Target, the putative ABC transporter glucose-binding protein TsgA13 from Haloferax volcanii: TGGDTGDTDDTEASETTASEGTTSGTTTGDVETTDGGGPSEGETVNAAWVYISEIGDLGWSWAHDQARQAVDEQYDWLETEYTEAVAPSDSERVFEQYAQGDVDVIFGTTFGYQDPMYAVAEDYPDTVFEHATGYRTRENMGRYMGRIYEPRYLAGQATGMVTENNTIGYVAAFPIPEVVRSINAMALGARSVNPEATFKVRWVNAWFDPPTAREAANALIDEGCDVIAQEQDSPAAVRAASDAGVWTSGYNAPMGQFGGENYLISPIWDWTEFYGPTLESLHEGSWEADAFWGGMETGVPMLDEWGPNVSQEVKDQVAATEEQILNDELDVWAGSAFEGESDEFLFQEMSSFVEGVEGEVPS

Starting nanobody, numbered sequentially along its chain: EVQLVESGGGLVQPGGSLRLSCAASGFMFKSYRMYWVRQAPGKGLEWVSEIGTGGHMIKYADSVEGRFTISRDNAKNTLYLQMNSLRPEDTAVYYCAKGKTWYQWGSGDFDHRGQGTLVTVSS

Modelled complex:
């Protein structure tokens, strides 16, 4: 998922400022005072998104921007804008520019924005801030993330059922809890239906590096992996698996077109299920800073459509397990070293692999 | 094969209530935005409501807002429409419809609908 740390590898820093001439604030003739930031009830909401990468093909920023476009279309009282390809080191300036303007709420979409946003939020208490993937809050600064490990577990079951070599490759980003959590959940899912399944991990050490992600996928295939999963902000690993005739599971966005006949399914994001209610609460004057941590029951983390050659047996198994997750009848971590751990631990502290994942998490 | 089966229609007096249900099968229900649409006698299809994949992003037609409530139960693959304060002009065949994608929020872009359930509001 796009919990992004160490995201300073954006070499094409396009500082696109989308600015609207719309004045935020009170209705004509009225003086409104608000507590805790945000616009007065019933007024136009001006919202800005700050993205770590470009809103181009099929990555973390793309998924957030699809949701921005949807809410922009949905709500006639909402005005949206965005700035893409903002490195964490530049983000404080971007947040300040928005907070000084007519923006009522600023969404910062990567982990590296935490300290910059936290600082700016102190200086601009009348502006609302929402931080994806973070762990800090203020009265005017909430945080949000989804339990992507739930659909990861489900996709994992599919990988475990289709592998013939019992060896599944995972093209990973960074050795941080967010990514380790996803790897572990996928492995637990696969092994829940195939105890012989093992995972080999290769670290790209970037969220977006298509050439390196493709090479990692090819290396895993050369090592005997007959299924390739990935946690990257591009479809490069999926394309590599497809080119090699190997089963594949993507991430972030629907990737059927890239996986073709070898596509399994992908864990993906529908951020509208968070942004919609959040923006409505701002419009109604009821917004409060919160720590959103939503599972599949919220609709935010979800699965894409099955690939064309996935068997009914795989689909039935995953559907049965998904029903258990939605009914709160399955603990993804049950029977593992992480059974019983708090949500806070799962979010911030997981740093070791479960059984079936080869090697150790790099330090 | 996508199947959408509506139920719960019937004859009701003005001011009354009905709850419609739609049982879905043959596709990943929770991955799609869902719709209620209706067709009054002699008229074309009218969009009634749209609900997001998790049940949180919701939109209603002006004519029903405040009286109808859309909801979904993803564990049971079922879509609902609670209709209160019914009026004669609500008389129609009501259809459950499946959106084409999760992310093209807009003008009722759907690719499948059920056979419908008849709601008649008259004294």
């Amino acid at each position: 998922t796009g919990g992004d740390t160490g995201d300073t590898d954006d070499t094409e820093a396009s500082e696109t400022t989308a600015s609207e001439g719309t004045t935020s604030g009170t209705t004509t003739g009225d003086v409104e005072t608000t507590d805790g930031g945000g616009p007065s009830e019933g007024e136009t909401v001006n919202a800005a998104w700050v993205y770590i990468s470009e809103i181009g093909d099929l990555g973390w920023s793309w998924a957030h921007d699809q949701a921005r476009q949807a809410v922009d279309e949905q709500y006639d009282w909402l005005e949206t804008e965005y700035t893409e390809a903002v490195a964490p080191s530049d983000s404080e300036r971007v947040f300040e520019q928005y907070a000084q303007g007519d923006v009522d709420v600023i969404f910062g979409t990567t982990f590296g924005y935490q300290d910059p946003m936290y600082a700016v939020a102190e200086d601009y208490p009348d502006t609302v801030f929402e931080h994806a993937t973070g762990y800090r809050t203020r009265e005017n600064m909430g945080r949000y993330m989804g339990r992507i490990y739930e659909p990861r577990y489900l996709a994992g079951q599919a990988t475990g059922m289709v592998t013939e070599n019992n060896t599944i490759g995972y093209v990973a980003a960074f050795p941080i809890p967010e990514v380790v959590r996803s790897i572990n959940a996928m492995a637990l899912g696969a092994r829940s239906v195939n105890p012989e399944a093992t995972f080999k991990v290769r670290w790209v050490n970037a969220w977006f590096d298509p050439p390196t992600a493709r090479e990692a996928a090819n290396a895993l295939i050369d090592e005997g992996c007959d299924v390739i999963a990935q946690e990257q902000d591009s479809p490069a690993a999926v394309r590599a698996a497809s080119d090699a005739g190997v089963w594949t599971s993507g991430y972030n966005a629907p990737m059927g077109q890239f996986g073709g006949e070898n596509y399994l399914i992908s864990p993906i994001w529908d951020w509208t299920e968070f942004y919609g209610p959040t923006l409505e609460s701002l419009h109604e004057g009821s917004w409060e800073a919160d720590a959103f941590w939503g599972g599949m029951e919220t609709g935010v983390p979800m699965l894409d459509e099955w690939g064309p050659n996935v068997s009914q047996e795989v689909k039935d198994q995953v559907a049965a397990t998904e029903e258990q997750i939605l009914n709160d009848e399955l603990d993804v971590w049950a029977g593992s070293a992480f059974e019983g751990e708090s949500d806070e631990f799962l979010f911030q502290e997981m740093s070791s692999f479960v059984e079936g994942v080869e090697g150790e998490v790099p330090s | 094969e996508v199947q959408l089966v509506e139920s719960g229609g019937g004859l009701v007096q003005p001011g009354g209530s009905l709850r419609l249900s739609c049982a879905a099968s043959g596709f990943m229900f929770k991955s799609y935005r869902m719709y209620w649409v209706r067709q009054a006698p002699g008229k074309g299809l009218e969009w009634v409501s749209e609900i997001g994949t998790g049940g949180h992003m919701i939109k209603y037609a002006d004519s029903v807002e405040g009286r109808f409530t859309i909801s979904r139960d993803n564990a049971k693959n079922t879509l609902y429409l609670q209709m209160n304060s019914l009026r004669p002009e609500d008389t129609a065949v009501y259809y459950c419809a499946k959106g084409k994608t999760w992310y093209q929020w807009g003008s009722g872009d759907f690719d499948h609908r059920g056979q419908g359930t008849l709601v008649t509001v008259s004294s």

All structures and binding effects here are computed estimates that would need confirming by experiment.

## Mutant 1: G52P

Is binding to the target diminished in the G52P mutant?

Prediction: Yes, greatly diminished. Gly52, in the binder's CDR2, only grazes target Glu273, and with proline no reliable complex emerges. Proline's rigid ring may distort a loop that holds Glu273 through several backbone hydrogen bonds.

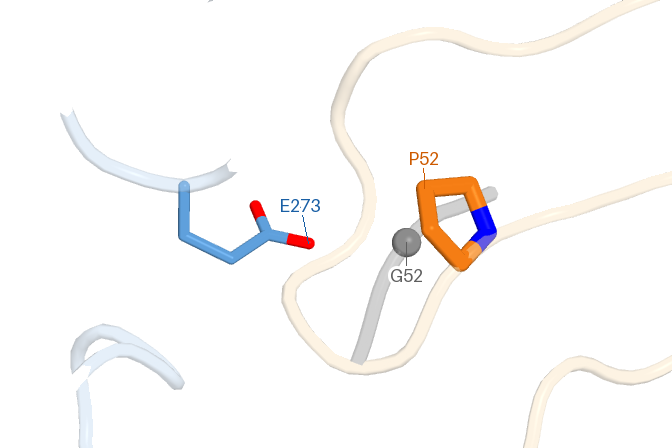
G52P beside target Glu273, with the old side chain gray, the new one orange and target residues blue. Each close-up shows one of several predicted models, with close polar atoms joined by dashes; the description keeps to bonds found in a majority of the models.

## Mutant 2: G52S and I58T

Are G52S and I58T together expected to enhance or reduce affinity?

Prediction: They are expected to enhance it slightly, and both carry forward. Ser52 adds a hydrogen bond to target Glu273, while Thr58 keeps isoleucine's backbone bond to target Gln74. Binder Lys59 also gains a salt bridge to target Glu73. A small hydroxyl suits a carboxylate partner, but neither edit is tested alone.

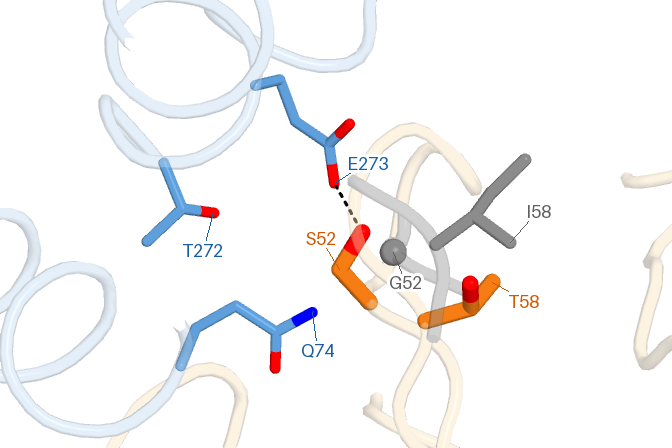
G52S and I58T with target Gln74, Thr272 and Glu273.

## Mutant 3: Y103H

Is Y103H a gain, a loss or neutral for binding?

Prediction: A large loss. Tyr103 in CDR3 rests against target Trp62 and Gln66, whereas the histidine mutant cannot be placed with confidence. The smaller, more polar ring probably covers that surface less well.

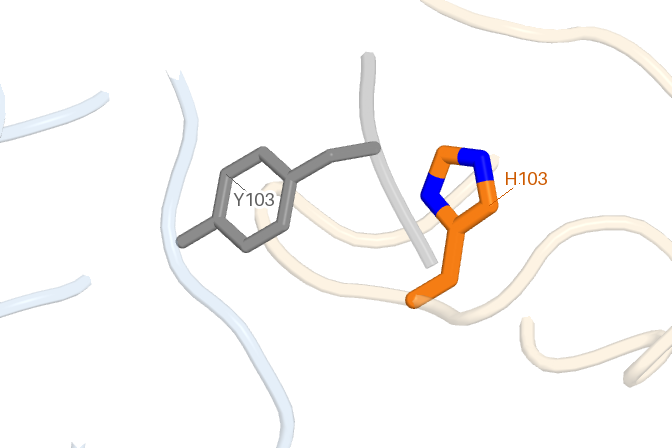
Y103H, with the old binder overlaid on the new pose and no target residue near enough to draw.

## Mutant 4: W102H

Does W102H reduce the binder's affinity for the target?

Prediction: Yes, sharply. Trp102 in CDR3 spans target Trp62, Gln66, Asp270 and Met302. With histidine the binding mode becomes uncertain, suggesting that this patch needs the broad indole ring.

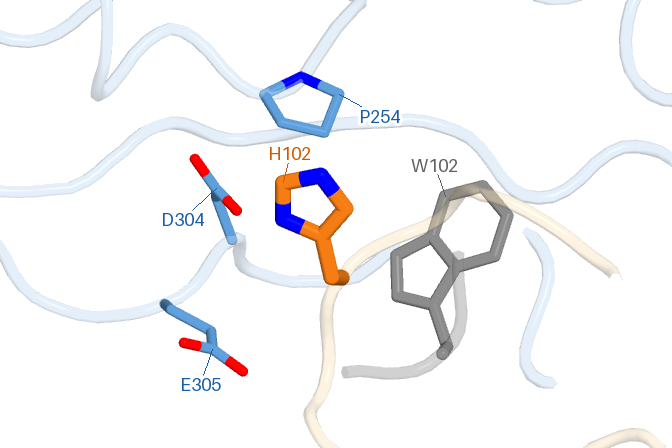
W102H, with the old binder overlaid on the new pose, near target Pro254, Asp304 and Glu305.

## Mutant 5: K59V

Could you tell me whether K59V is likely to hurt the interaction?

Prediction: Yes, it likely hurts badly. Lys59 in CDR2 pairs with target Glu73, and valine has neither the charge nor the reach to do so. That may be why no convincing complex forms.

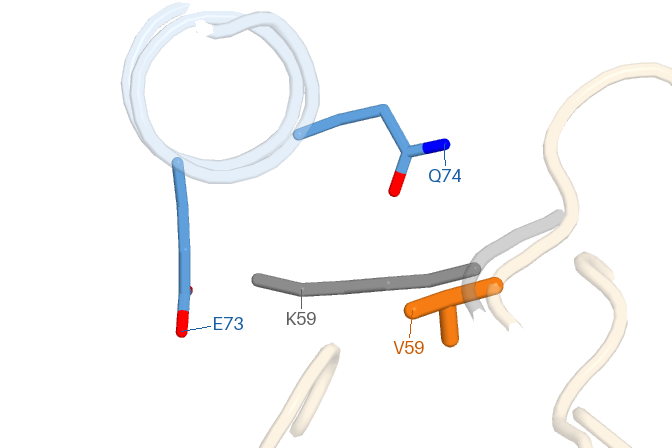
K59V with target Glu73 and Gln74.

## Mutant 6: S52G and Y103H

Is binding diminished when S52G accompanies Y103H?

Prediction: Yes, greatly. The edits remove the hydroxyl bonded to target Glu273 and the tyrosine lying against target Trp62 and Gln66, leaving no dependable pose. Y103H alone is already very damaging, so it could account for the result.

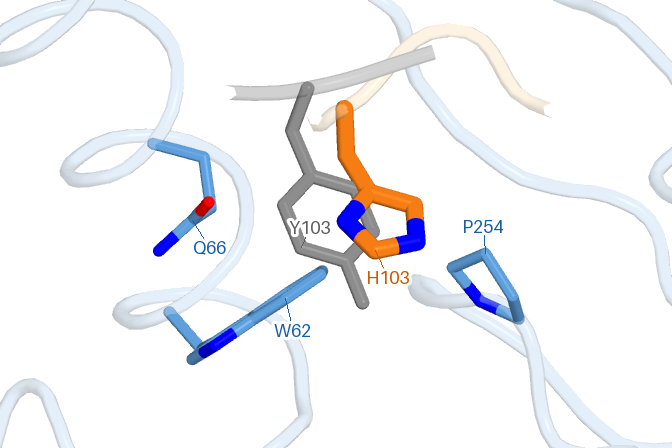
Y103H with target Trp62, Gln66 and Pro254.

## Mutant 7: M28I and S52G

Is M28I with S52G expected to be affinity-enhancing or affinity-reducing?

Prediction: Strongly reducing. Met28 in CDR1 lies against target Ile265, Leu303, Glu305 and Trp306, and binder Ser52 bonds to target Glu273. The mutant has no trustworthy placement. Branched isoleucine may fit less well than flexible methionine, though its effect cannot be separated from the loss of serine.

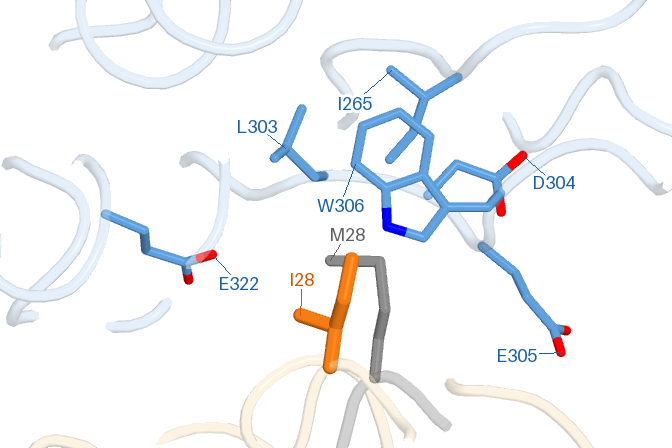
M28I with target Ile265, Leu303, Glu305 and Trp306.

## Mutant 8: H56A

Would you label H56A a gain, a loss or neutral for binding?

Prediction: A large gain, and H56A joins the best design so far. Ala56 in CDR2 gives up histidine's side-chain hydrogen bond to target Glu273 and its contact with Thr298. It keeps the backbone bond to Glu273 and still touches that residue and Pro277. Binder Thr53 gains a bond to Glu273, so removing the bulky ring may let the loop settle better.

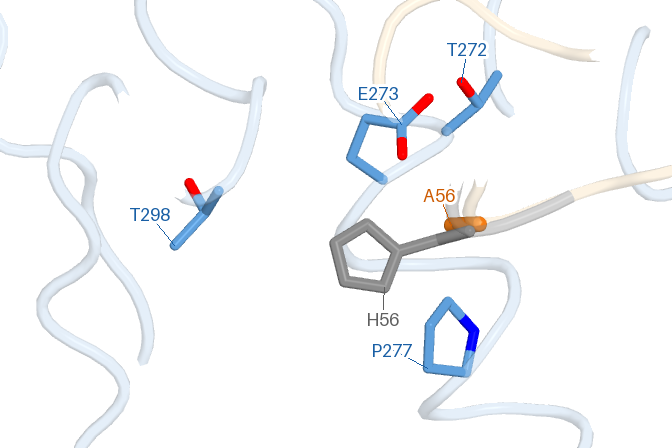
H56A with target Thr272, Glu273, Pro277 and Thr298.

## Mutant 9: F27K and K30R

Do F27K and K30R reduce affinity for the target?

Prediction: No, they leave it about as it is, and the pair is not kept. In CDR1, Lys27 forms a salt bridge with target Glu305, which phenylalanine only brushed. Arg30 retains lysine's bridge to target Glu322 and reaches Leu326. Binder Met28 loses its contacts with Glu305, however, which may offset these additions.

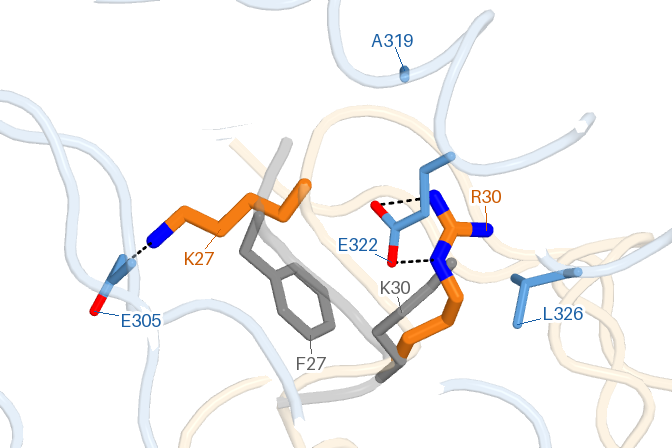
F27K and K30R with target Glu305, Ala319, Glu322 and Leu326.

## Mutant 10: K30R and M57V

Is K30R with M57V likely to hurt the interaction?

Prediction: Yes, severely. Met57 in CDR2 lies across target Ala70, Gln74, Thr272 and Gly276, but valine reaches only Gln74, and neighbouring binder Thr58 loses its backbone bond. Arg30 keeps the salt bridge to target Glu322 and adds contacts, so the short, branched valine is the likelier cause.

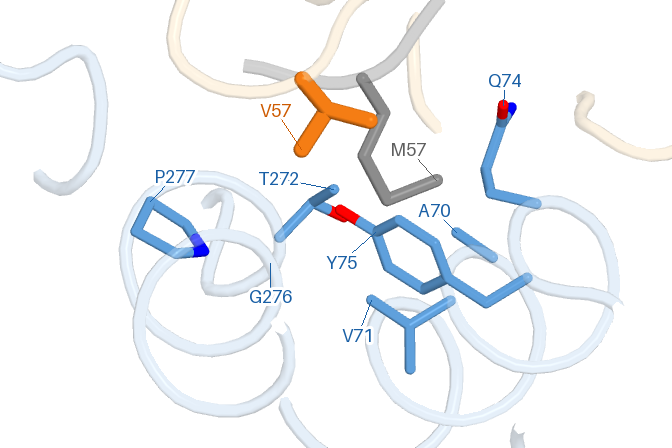
M57V with target Ala70, Gln74, Thr272 and Gly276.

## Mutant 11: K30R and M57L

Is binding diminished in the mutant carrying K30R and M57L?

Prediction: No, it is enhanced, and both edits carry forward. Leu57 keeps methionine's contacts with target Ala70, Gln74 and Thr272, exchanging Gly276 for Tyr75. Arg30 holds the bridge to target Glu322 and also touches Leu326. Only position 57 differs from the previous mutant, so leucine is clearly preferred to valine, probably for its longer hydrophobic reach. The gain over the earlier Lys30 and Met57 could come from either edit.

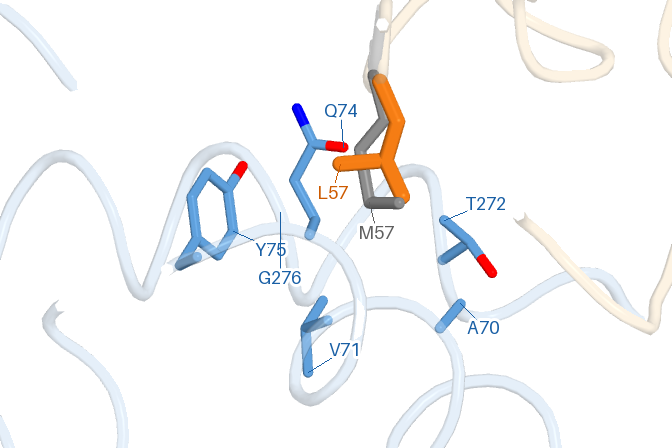
M57L with target Ala70, Gln74, Tyr75 and Thr272.

## Mutant 12: G54Y and G106K

Are G54Y and G106K expected to enhance or reduce affinity?

Prediction: They are expected to reduce it greatly. Tyr54 in CDR2 keeps glycine's backbone bond to target Glu273 and adds contacts with Glu297, Thr298 and Gly299. In CDR3, Gly106 skims target Glu73, while Lys106 finds no steady partner. Binder Met28 and Ser31 lose their hydrogen bonds to the target. Added bulk or lost glycine flexibility may shift the binder, but either edit could be responsible.

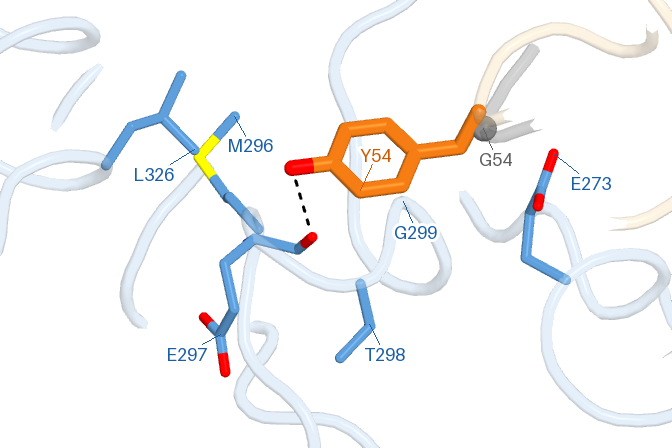
G54Y with target Glu273, Glu297, Thr298 and Gly299.

## Mutant 13: R30V and T58Q

Is R30V with T58Q a gain, a loss or neutral for binding?

Prediction: A loss. Val30 still touches target Glu322 but gives up arginine's salt bridge and its contact with Leu326. Nearby, binder Met28 and Tyr32 lose hydrogen bonds to target Glu305. Gln58 preserves the backbone bond to target Gln74, which points toward R30V as the cause without proving it.

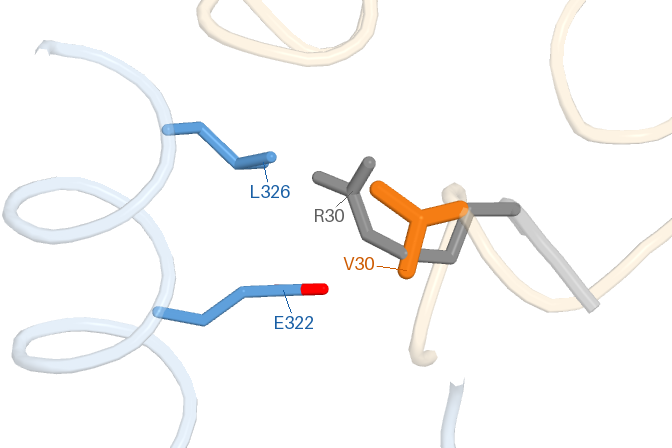
R30V with target Glu322 and Leu326.

## Mutant 14: R30M and A56T

Do R30M and A56T reduce the binder's affinity?

Prediction: No, it stays about the same, and the best design so far is unchanged. Met30 trades the salt bridge for packing against target Met296, Met302 and Glu322. Thr56 keeps alanine's contacts and adds a hydrogen bond to target Glu273, while binder Gly55 loses its own. These changes may roughly cancel.

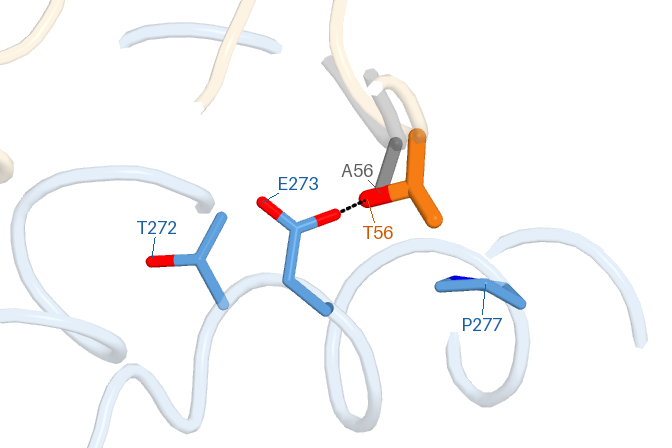
A56T with target Thr272, Glu273 and Pro277.

## What does this target want from a binder?

The best design overall carries K30R, G52S, H56A, M57L and I58T, and is predicted to bind far better than the start, with a confidently modelled interface.

Its sequence: EVQLVESGGGLVQPGGSLRLSCAASGFMFRSYRMYWVRQAPGKGLEWVSEISTGGALTKYADSVEGRFTISRDNAKNTLYLQMNSLRPEDTAVYYCAKGKTWYQWGSGDFDHRGQGTLVTVSS

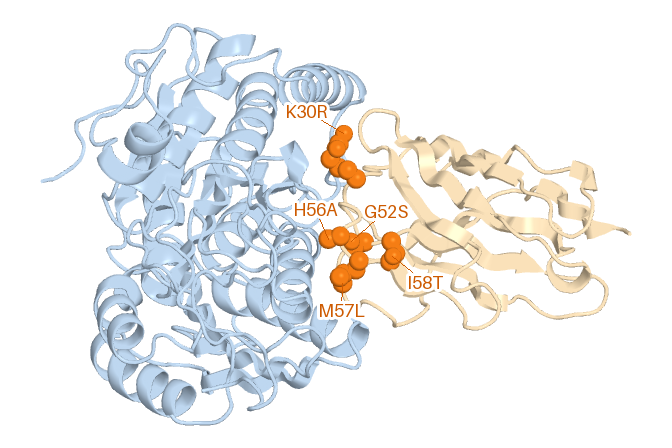
The final complex, with the target pale blue, the binder pale orange and side chains that differ from the start as orange spheres.

In CDR2, the predictions favor small residues that present hydrogen bond donors to target Glu273: Ser52, Gly54, Gly55 and Ala56, with threonine apparently tolerated at 56. They also favor a hydrophobic side chain with leucine's reach at 57, and positively charged Lys59 facing target Glu73.

In CDR3, they favor the large aromatics Trp102 and Tyr103 against target Trp62 and Gln66. Binder Trp105, never varied, covers target Ala70, Glu73 and Gln74. In CDR1, they favor Met28 against target Leu303, Glu305 and Trp306, and a long side chain at 30 beside target Glu322, where charge may be optional.

The predictions argue against proline at binder position 52, histidine at 56, 102 or 103, and valine at 57 or 59. M28I, R30V, G54Y and G106K also warrant caution, though each is tested only alongside another edit.